The target is a cytochrome c from Acidobacteriota: MSLLRCTLPLVAVVATFSTAALAQDPPAEGKDLFKKNCVMCHGEDGAGSDMGKMLKVKDLRSKEIQDMTDDKIKDVIKNGNGSMPAFKGTFTDEQIDQLLKVIRSFKPKN

The starting binder is a nanobody, numbered sequentially rather than by an antibody scheme: EVQVVESGGGLVQPGGSLRLSCAASGFSISTIGVLMGWYRQAPGNQHERVAIISSGGDTKYPDSVKGRFTISRDNAKNTGYLQMNSLKSEDTAVYYCATFTLTRGGKFVEYWGQGTQVTVSS

The predicted pose of the binder on its target:
């Protein structure tokens, strides 16, 4: 039950004239799915864990991944790619959408 | 049916060498998503990874053994190896071979050998 964010109150950044627009927080259910199923290889920040890097896992924060279309990322989750296992039959389409939001949250801001 | 079996442990003098073997059965060590590693545990300590190798041949070592230990494998024999050179008393431990197979669901299935004692003592 992610609520709308309350972490950036109007008064919190009095000294900063540049409140950076933050990416919308991914749903809590998506974060839990990612932690249980993806972190072992991708790391909590999407950068790749030690063992994931041994398997050539790509950095989810990278331009290569973040420039992929939503449909392509969902396809990789469903059908796998190389050492990335297929999750077809494990996740519903809604759960895959939630995971996509988590993956997008790793995109560095400009 | 899936198992790994270590061999080659023993007593060795400081400065000596030892080669450990890890024979795998019930799966192929060359399969994509398989990692093979050597771990050691001395009394009172946690497991320490001393070497790991991917199916693609990439290797990693901690600083404590880098330059002295070499992990390798022979895919035709389905066997991994740990060559240990310039052994020190600090290397005394039980050495375990472990394999990590990536499964659906994004988790590793772990298979561990029973361990082989390496003792470095004069």
């Amino acid at each position: 039950m992610s609520l709308l964010r309350c972490t950036l109150p109007l008064v919190a950044v009095v000294a900063t004239f540049s409140t950076a627009a933050l990416a919308q927080d991914p749903p809590a259910e998506g974060k839990d799915l990612f932690k249980k199923n993806c972190v072992m290889c991708h790391g909590e920040d999407g950068a790749g864990s030690d063992m994931g890097k041994m398997l050539k896992v790509k950095d989810l924060r990278s331009k290569e991944i973040q420039d992929m279309t939503d449909d392509k990322i969902k396809d990789v989750i469903k059908n796998g790619n190389g050492s990335m296992p297929a999750f077809k039959g494990t996740f519903t389409d809604e759960q895959i959408d939630q995971l996509l939001k988590v993956i997008r949250s790793f995109k560095p801001k400009n | 049916e899936v198992q790994v079996v270590e061999s080659g442990g023993g007593l060795v003098q400081p400065g000596g060498s030892l080669r450990l073997s890890c024979a795998a059965s019930g799966f192929s060590i060359s399969t994509i998503g398989v990692l093979m590693g050597w771990y050691r545990q001395a009394p009172g300590n946690q497991h320490e990874r001393v070497a790991i190798i991917s199916s693609g041949g990439d290797t990693k070592y901690p600083d404590s053994v880098k330059g002295r230990f070499t992990i390798s494998r022979d895919n035709a024999k389905n066997t991994g190896y740990l060559q240990m050179n310039s052994l020190k008393s600090e290397d005394t431990a039980v050495y375990y071979c472990a394999t990590f197979t990536l499964t659906r669901g994004g988790k590793f299935v772990e298979y561990w050998g029973q361990g082989t004692q390496v003792t470095v003592s004069s």

The site is a largely helical, methionine-rich patch of the target, formed by Met40, Cys41, Met51, Met54 and Leu55 and bordered by Asp50, Lys56 and a loop around Pro85. The nanobody meets it with all three CDRs and its framework residue Arg49. Nothing has been assayed: every structure and every effect on binding is a model's prediction.

The first round makes T59L in CDR2 and R104H in CDR3, and the takeaway is that predicted binding holds steady. Binder residue 59 only grazes target Met54 in either form. Binder Arg104 skims target Pro85 and Ala86, whereas histidine hydrogen-bonds to the Ala86 backbone. The pair shows no net benefit despite that bond, and neither swap is kept.

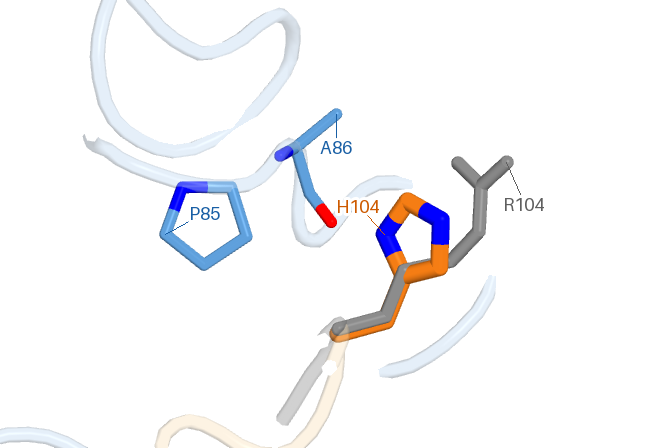
R104H is shown with the old side chain gray, the new one orange, and target Pro85 and Ala86 blue. Each close-up shows one of several predicted models, with close polar atoms joined by dashes; the text goes by what most predictions agree on, which may be fewer bonds.

For T31G in CDR1 with G105S in CDR3, the computed call on binding is essentially no change. Binder position 31 has no lasting contact before or after, and serine at 105 brushes target Asn37 and Phe87 just as glycine does. The starting sequence remains the working design.

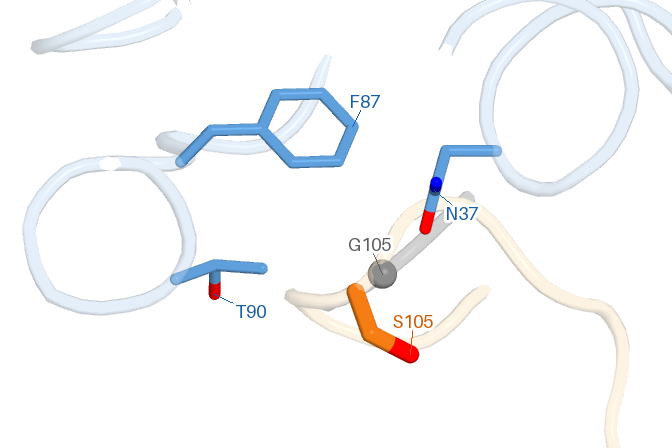
G105S is shown beside target Asn37, Phe87 and Thr90.

The binder is next changed by F108M in CDR3, and what follows is impaired predicted binding. Binder Phe108 rests against target Met40, Cys41, Met51 and Leu55, while the methionine variant cannot be placed reliably. Hydrophobicity alone seems insufficient here, perhaps because a broad, rigid ring spans these side chains better than a flexible chain. Phenylalanine stays.

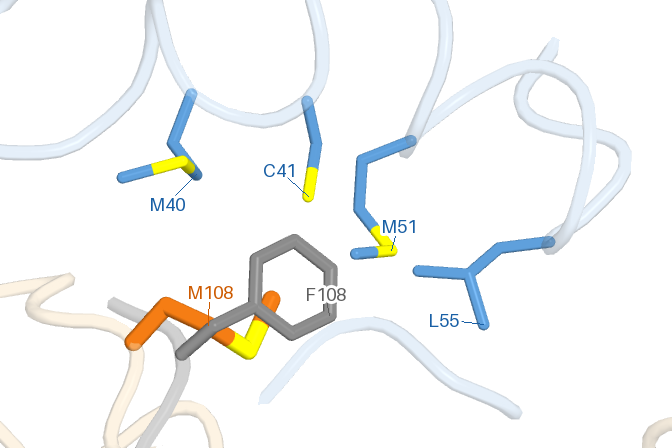
F108M appears among target Met40, Cys41, Met51 and Leu55.

Once S54N is made in CDR2, the binder is expected to grip more tightly than the working design. Serine already lies against target Met54; asparagine preserves that contact and adds a hydrogen bond to the same residue's backbone. Its longer reach probably explains the gain, and the swap is carried forward.

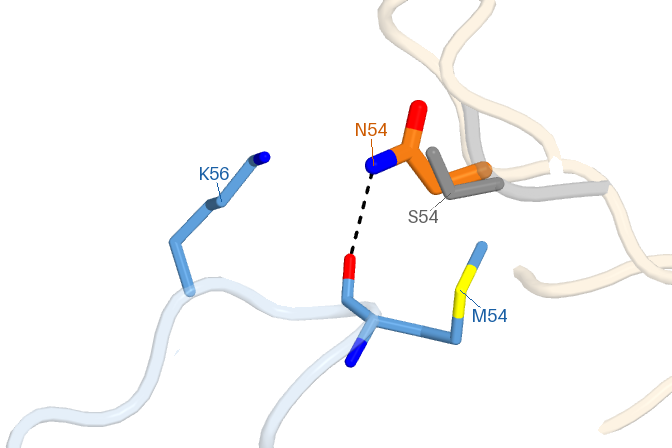
S54N is shown with target Met54 and Lys56.

The G106Y variant, altered in CDR3, has weaker modelled binding than the working design. Binder Gly106 sits lightly against target Asn37, Met40, Pro85 and Phe87, and with tyrosine no dependable complex emerges. The ring may crowd this space, or the loop may need glycine's backbone freedom. The swap is dropped.

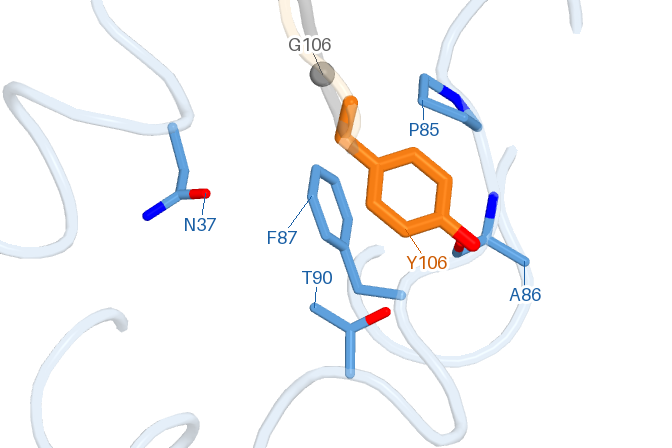
G106Y appears with target Asn37, Pro85, Ala86, Phe87 and Thr90.

Together, I32E in CDR1 and N54D in CDR2 lower predicted binding sharply. Binder Ile32 leans on target Ser83, and binder Asn54 bonds to the backbone of target Met54; the variant's placement is uncertain. Carboxylates are costly to bury, and aspartate lacks asparagine's hydrogen-bond donor, but either swap could be responsible. Both are discarded.

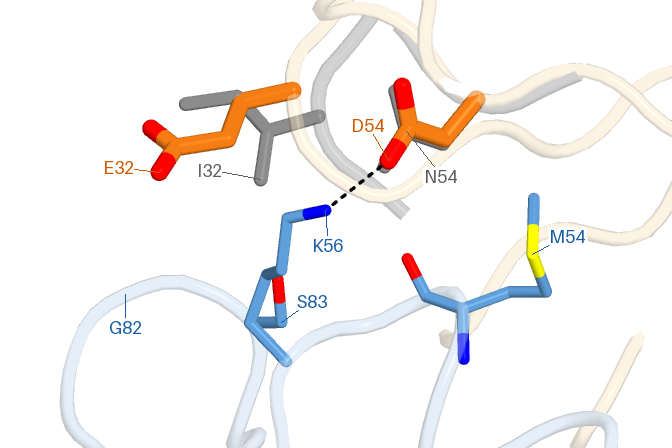
N54D and I32E are shown with target Met54, Lys56, Gly82 and Ser83.

The takeaway for T103M in CDR3 is that computed binding deteriorates. Binder Thr103 makes only glancing contact with target Pro85, yet methionine leaves the binding geometry unresolved. The contacts do not explain this loss, and threonine is retained.

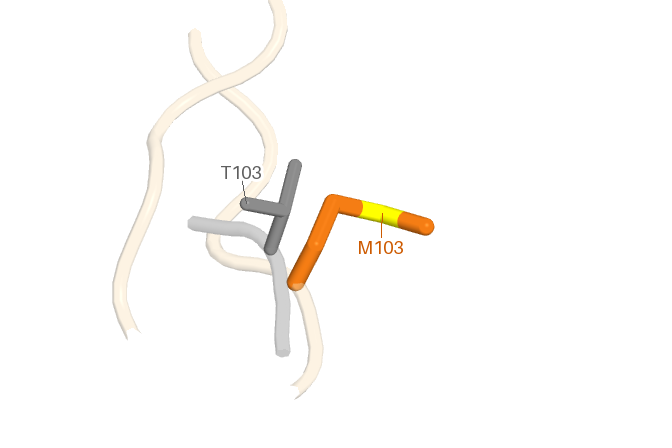
T103M is shown with no target residue near enough to draw.

For D58Y in CDR2 with F100I in CDR3, the predicted call is a large loss of binding. Binder Asp58 forms a salt bridge with target Lys56, and binder Phe100 presses against target Met51. The variant has no trustworthy arrangement on the target. Losing the charge pair, the aromatic surface or both could account for this, and the working design stands.

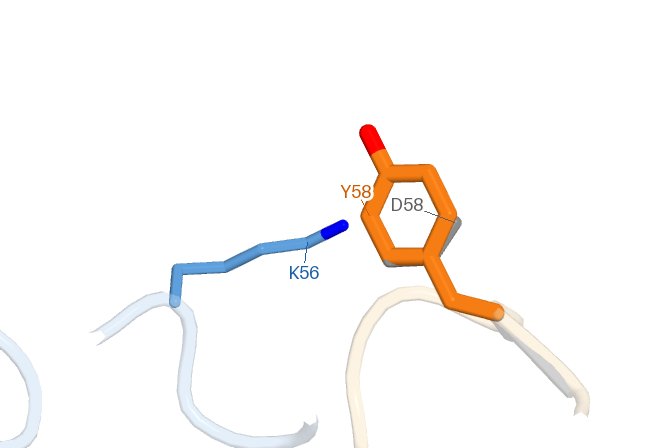
D58Y is shown near target Lys56, with the variant overlaid on the earlier design's pose.

The next round introduces G56W in CDR2 alongside G105S in CDR3, and what follows is enhanced modelled binding. Binder Gly56 has no persistent contact, whereas tryptophan settles against target Leu55 and Lys56, plausibly covering their aliphatic surfaces. Binder Ser105 again only brushes target Asn37 and Phe87. The contacts point toward tryptophan, although no variant tests it alone. Both swaps join the working design.

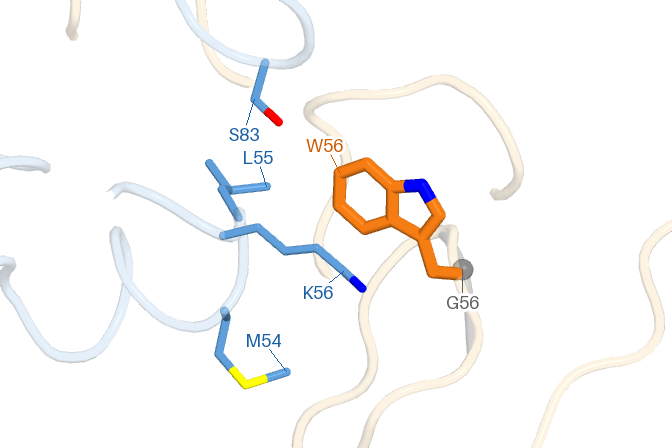
G56W appears with target Met54, Leu55, Lys56 and Ser83.

Once K60S is made in CDR2, the binder is predicted to hold the target more loosely. In the working design, binder Lys60 pairs with target Asp50 and lies along target Met54. Serine scarcely reaches that methionine, and the salt bridge from binder Arg49 to target Asp50 also disappears. Lysine, which seems to supply both useful length and charge, is kept.

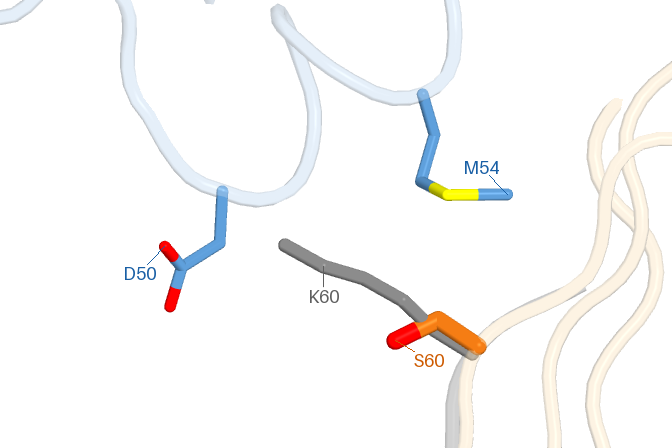
K60S is shown beside target Asp50 and Met54.

The variant combining W56E in CDR2 and F108S in CDR3 has far weaker computed binding than the working design. Binder Trp56 covers target Leu55 and Lys56, while binder Phe108 spans the patch around target Met40 and Met51. Without them, no credible complex is found. Lost nonpolar surface is a likely cause, though each swap's share is unknown. Neither is adopted.

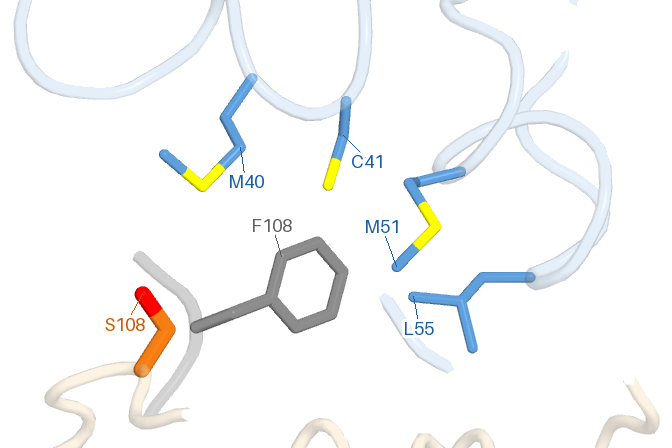
F108S is overlaid on the earlier design's pose, with target Met40, Cys41, Met51 and Leu55.

In CDR2, N54K lowers predicted binding greatly. Binder Asn54 fits against target Met54 and bonds to its backbone, whereas the lysine variant cannot be positioned with confidence. A long, charged chain probably suits this close contact poorly, particularly near target Lys53 and Lys56. Asparagine remains.

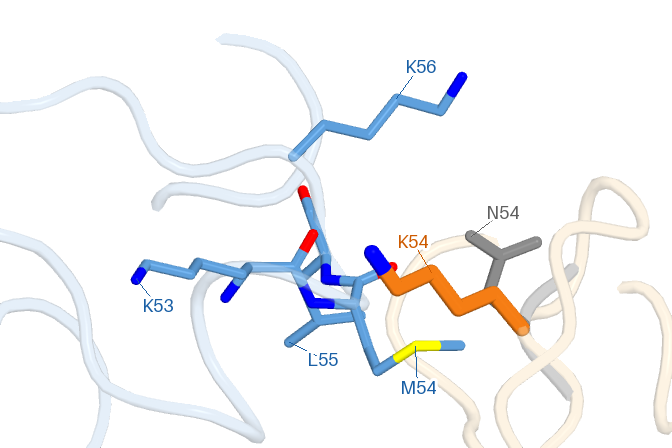
N54K is overlaid on the earlier design's pose, with target Lys53, Met54, Leu55 and Lys56.

For L35Y in CDR1, the takeaway is that modelled binding deteriorates severely. Binder Leu35 nestles among target Met51, Met54 and Leu55, and tyrosine leaves the complex ill defined. Its larger ring and polar hydroxyl may be hard to accommodate in this nonpolar cluster. Leucine stays.

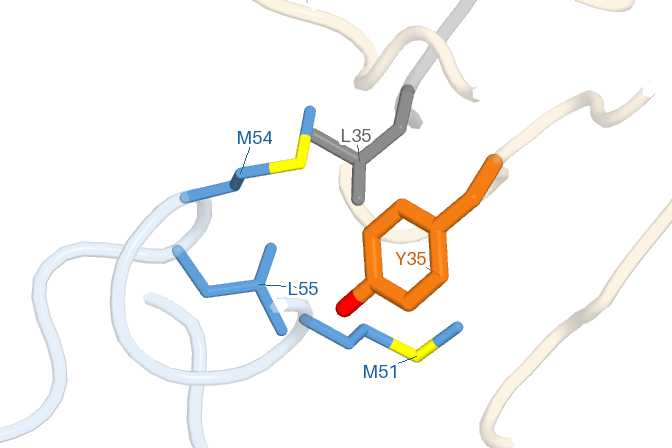
L35Y appears among target Met51, Met54 and Leu55.

The computed call for K107N in CDR3 is a gain in binding. Binder Lys107 merely skirts target Lys36 and Met40, while asparagine hydrogen-bonds to the Lys36 backbone. Binder Ser105 also gains a backbone hydrogen bond with target Asn37, though binder Leu102 loses contact with target Leu55. The loop appears to resettle, perhaps helped by removing a positive charge near the target's lysine. The swap is carried forward.

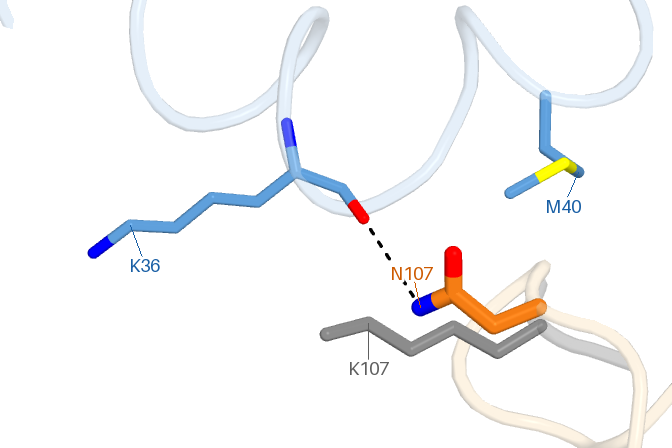
K107N is shown beside target Lys36 and Met40.

The binder is then changed by T101V and R104Q, both in CDR3, and enhanced binding is predicted to follow. Binder position 101 has no stable contact in either form. Binder Arg104, by now hydrogen-bonded to the backbone of target Lys88, gives way to a glutamine that only grazes target Pro85, Ala86, Phe87 and Thr90. These contacts do not explain the gain, and neither swap can be credited alone. Both are kept.

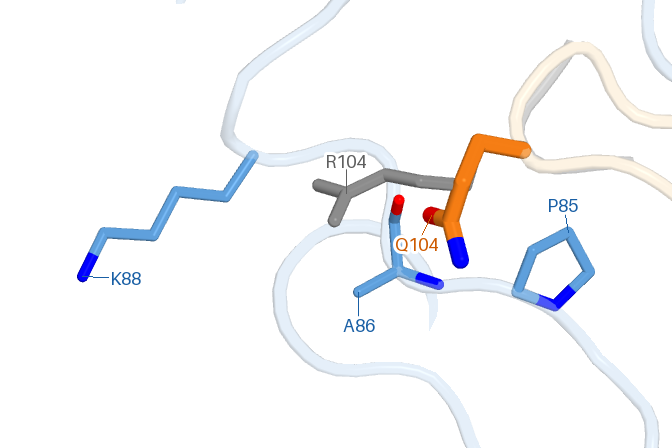
R104Q appears with target Pro85, Ala86 and Lys88.

Once K60W in CDR2 and T103L in CDR3 are made, the expected grip is looser than the working design's. Tryptophan keeps lysine's contact with target Met54 but cannot form its salt bridge to target Asp50. Binder Arg49 loses its bridge too, and binder Ile52 and Asn54 lose their packing against target Met51 and Met54, respectively. Binder residue 103 still just skims target Pro85. This suggests disruption around binder position 60, though leucine may contribute, and both swaps are dropped.

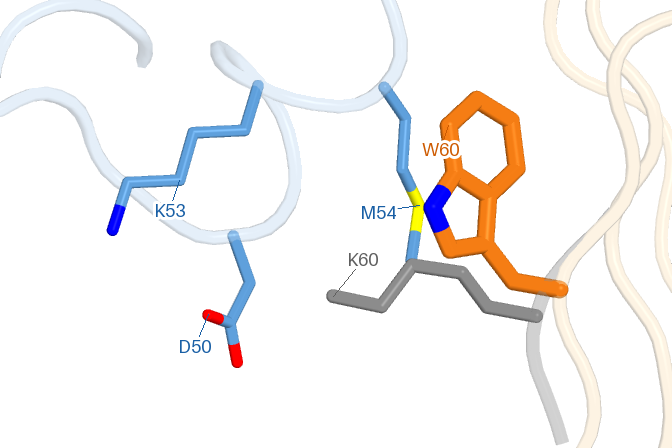
K60W is shown with target Asp50, Lys53 and Met54.

The best design carries S54N, G56W, T101V, R104Q, G105S and K107N, and is predicted to bind far better than the start, with a confidently modelled interface.

Its sequence is: EVQVVESGGGLVQPGGSLRLSCAASGFSISTIGVLMGWYRQAPGNQHERVAIINSWGDTKYPDSVKGRFTISRDNAKNTGYLQMNSLKSEDTAVYYCATFVLTQSGNFVEYWGQGTQVTVSS

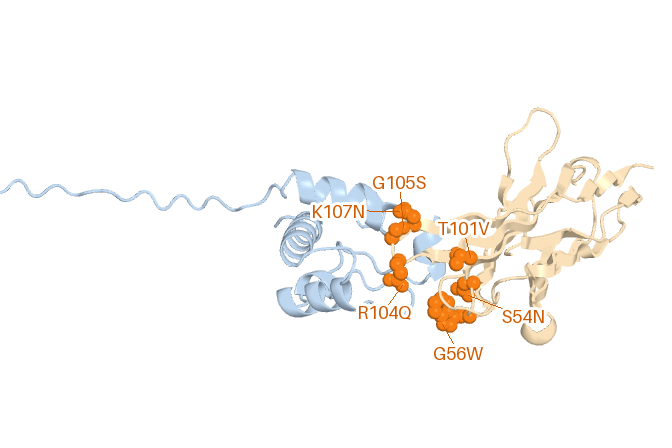
The final complex shows the target in pale blue, the binder in pale orange, and side chains changed from the start as orange spheres.

The predictions favor a binder that covers the target's methionine-rich patch with closely fitting nonpolar side chains: leucine at binder position 35, isoleucine at 52, and phenylalanines at 100 and 108. Binder Trp56 extends this cover over target Leu55 and Lys56, while binder Ile32 meets target Ser83. Around that core they favor complementary charges, with binder Arg49 and Lys60 facing target Asp50, and binder Asp58 facing target Lys56. They also favor compact, neutral polar residues, especially binder Asn54 and Asn107, which bond to the target backbone at Met54 and Lys36.

The same predictions argue against removing the binder's ring at 108, replacing its lysine at 60, or introducing tyrosine at 35 or 106, methionine at 103, or lysine at 54. Acidic residues at binder positions 32, 54 and 56, and the replacement of binder Asp58 and Phe100, also look unfavorable, although that evidence comes only from paired swaps.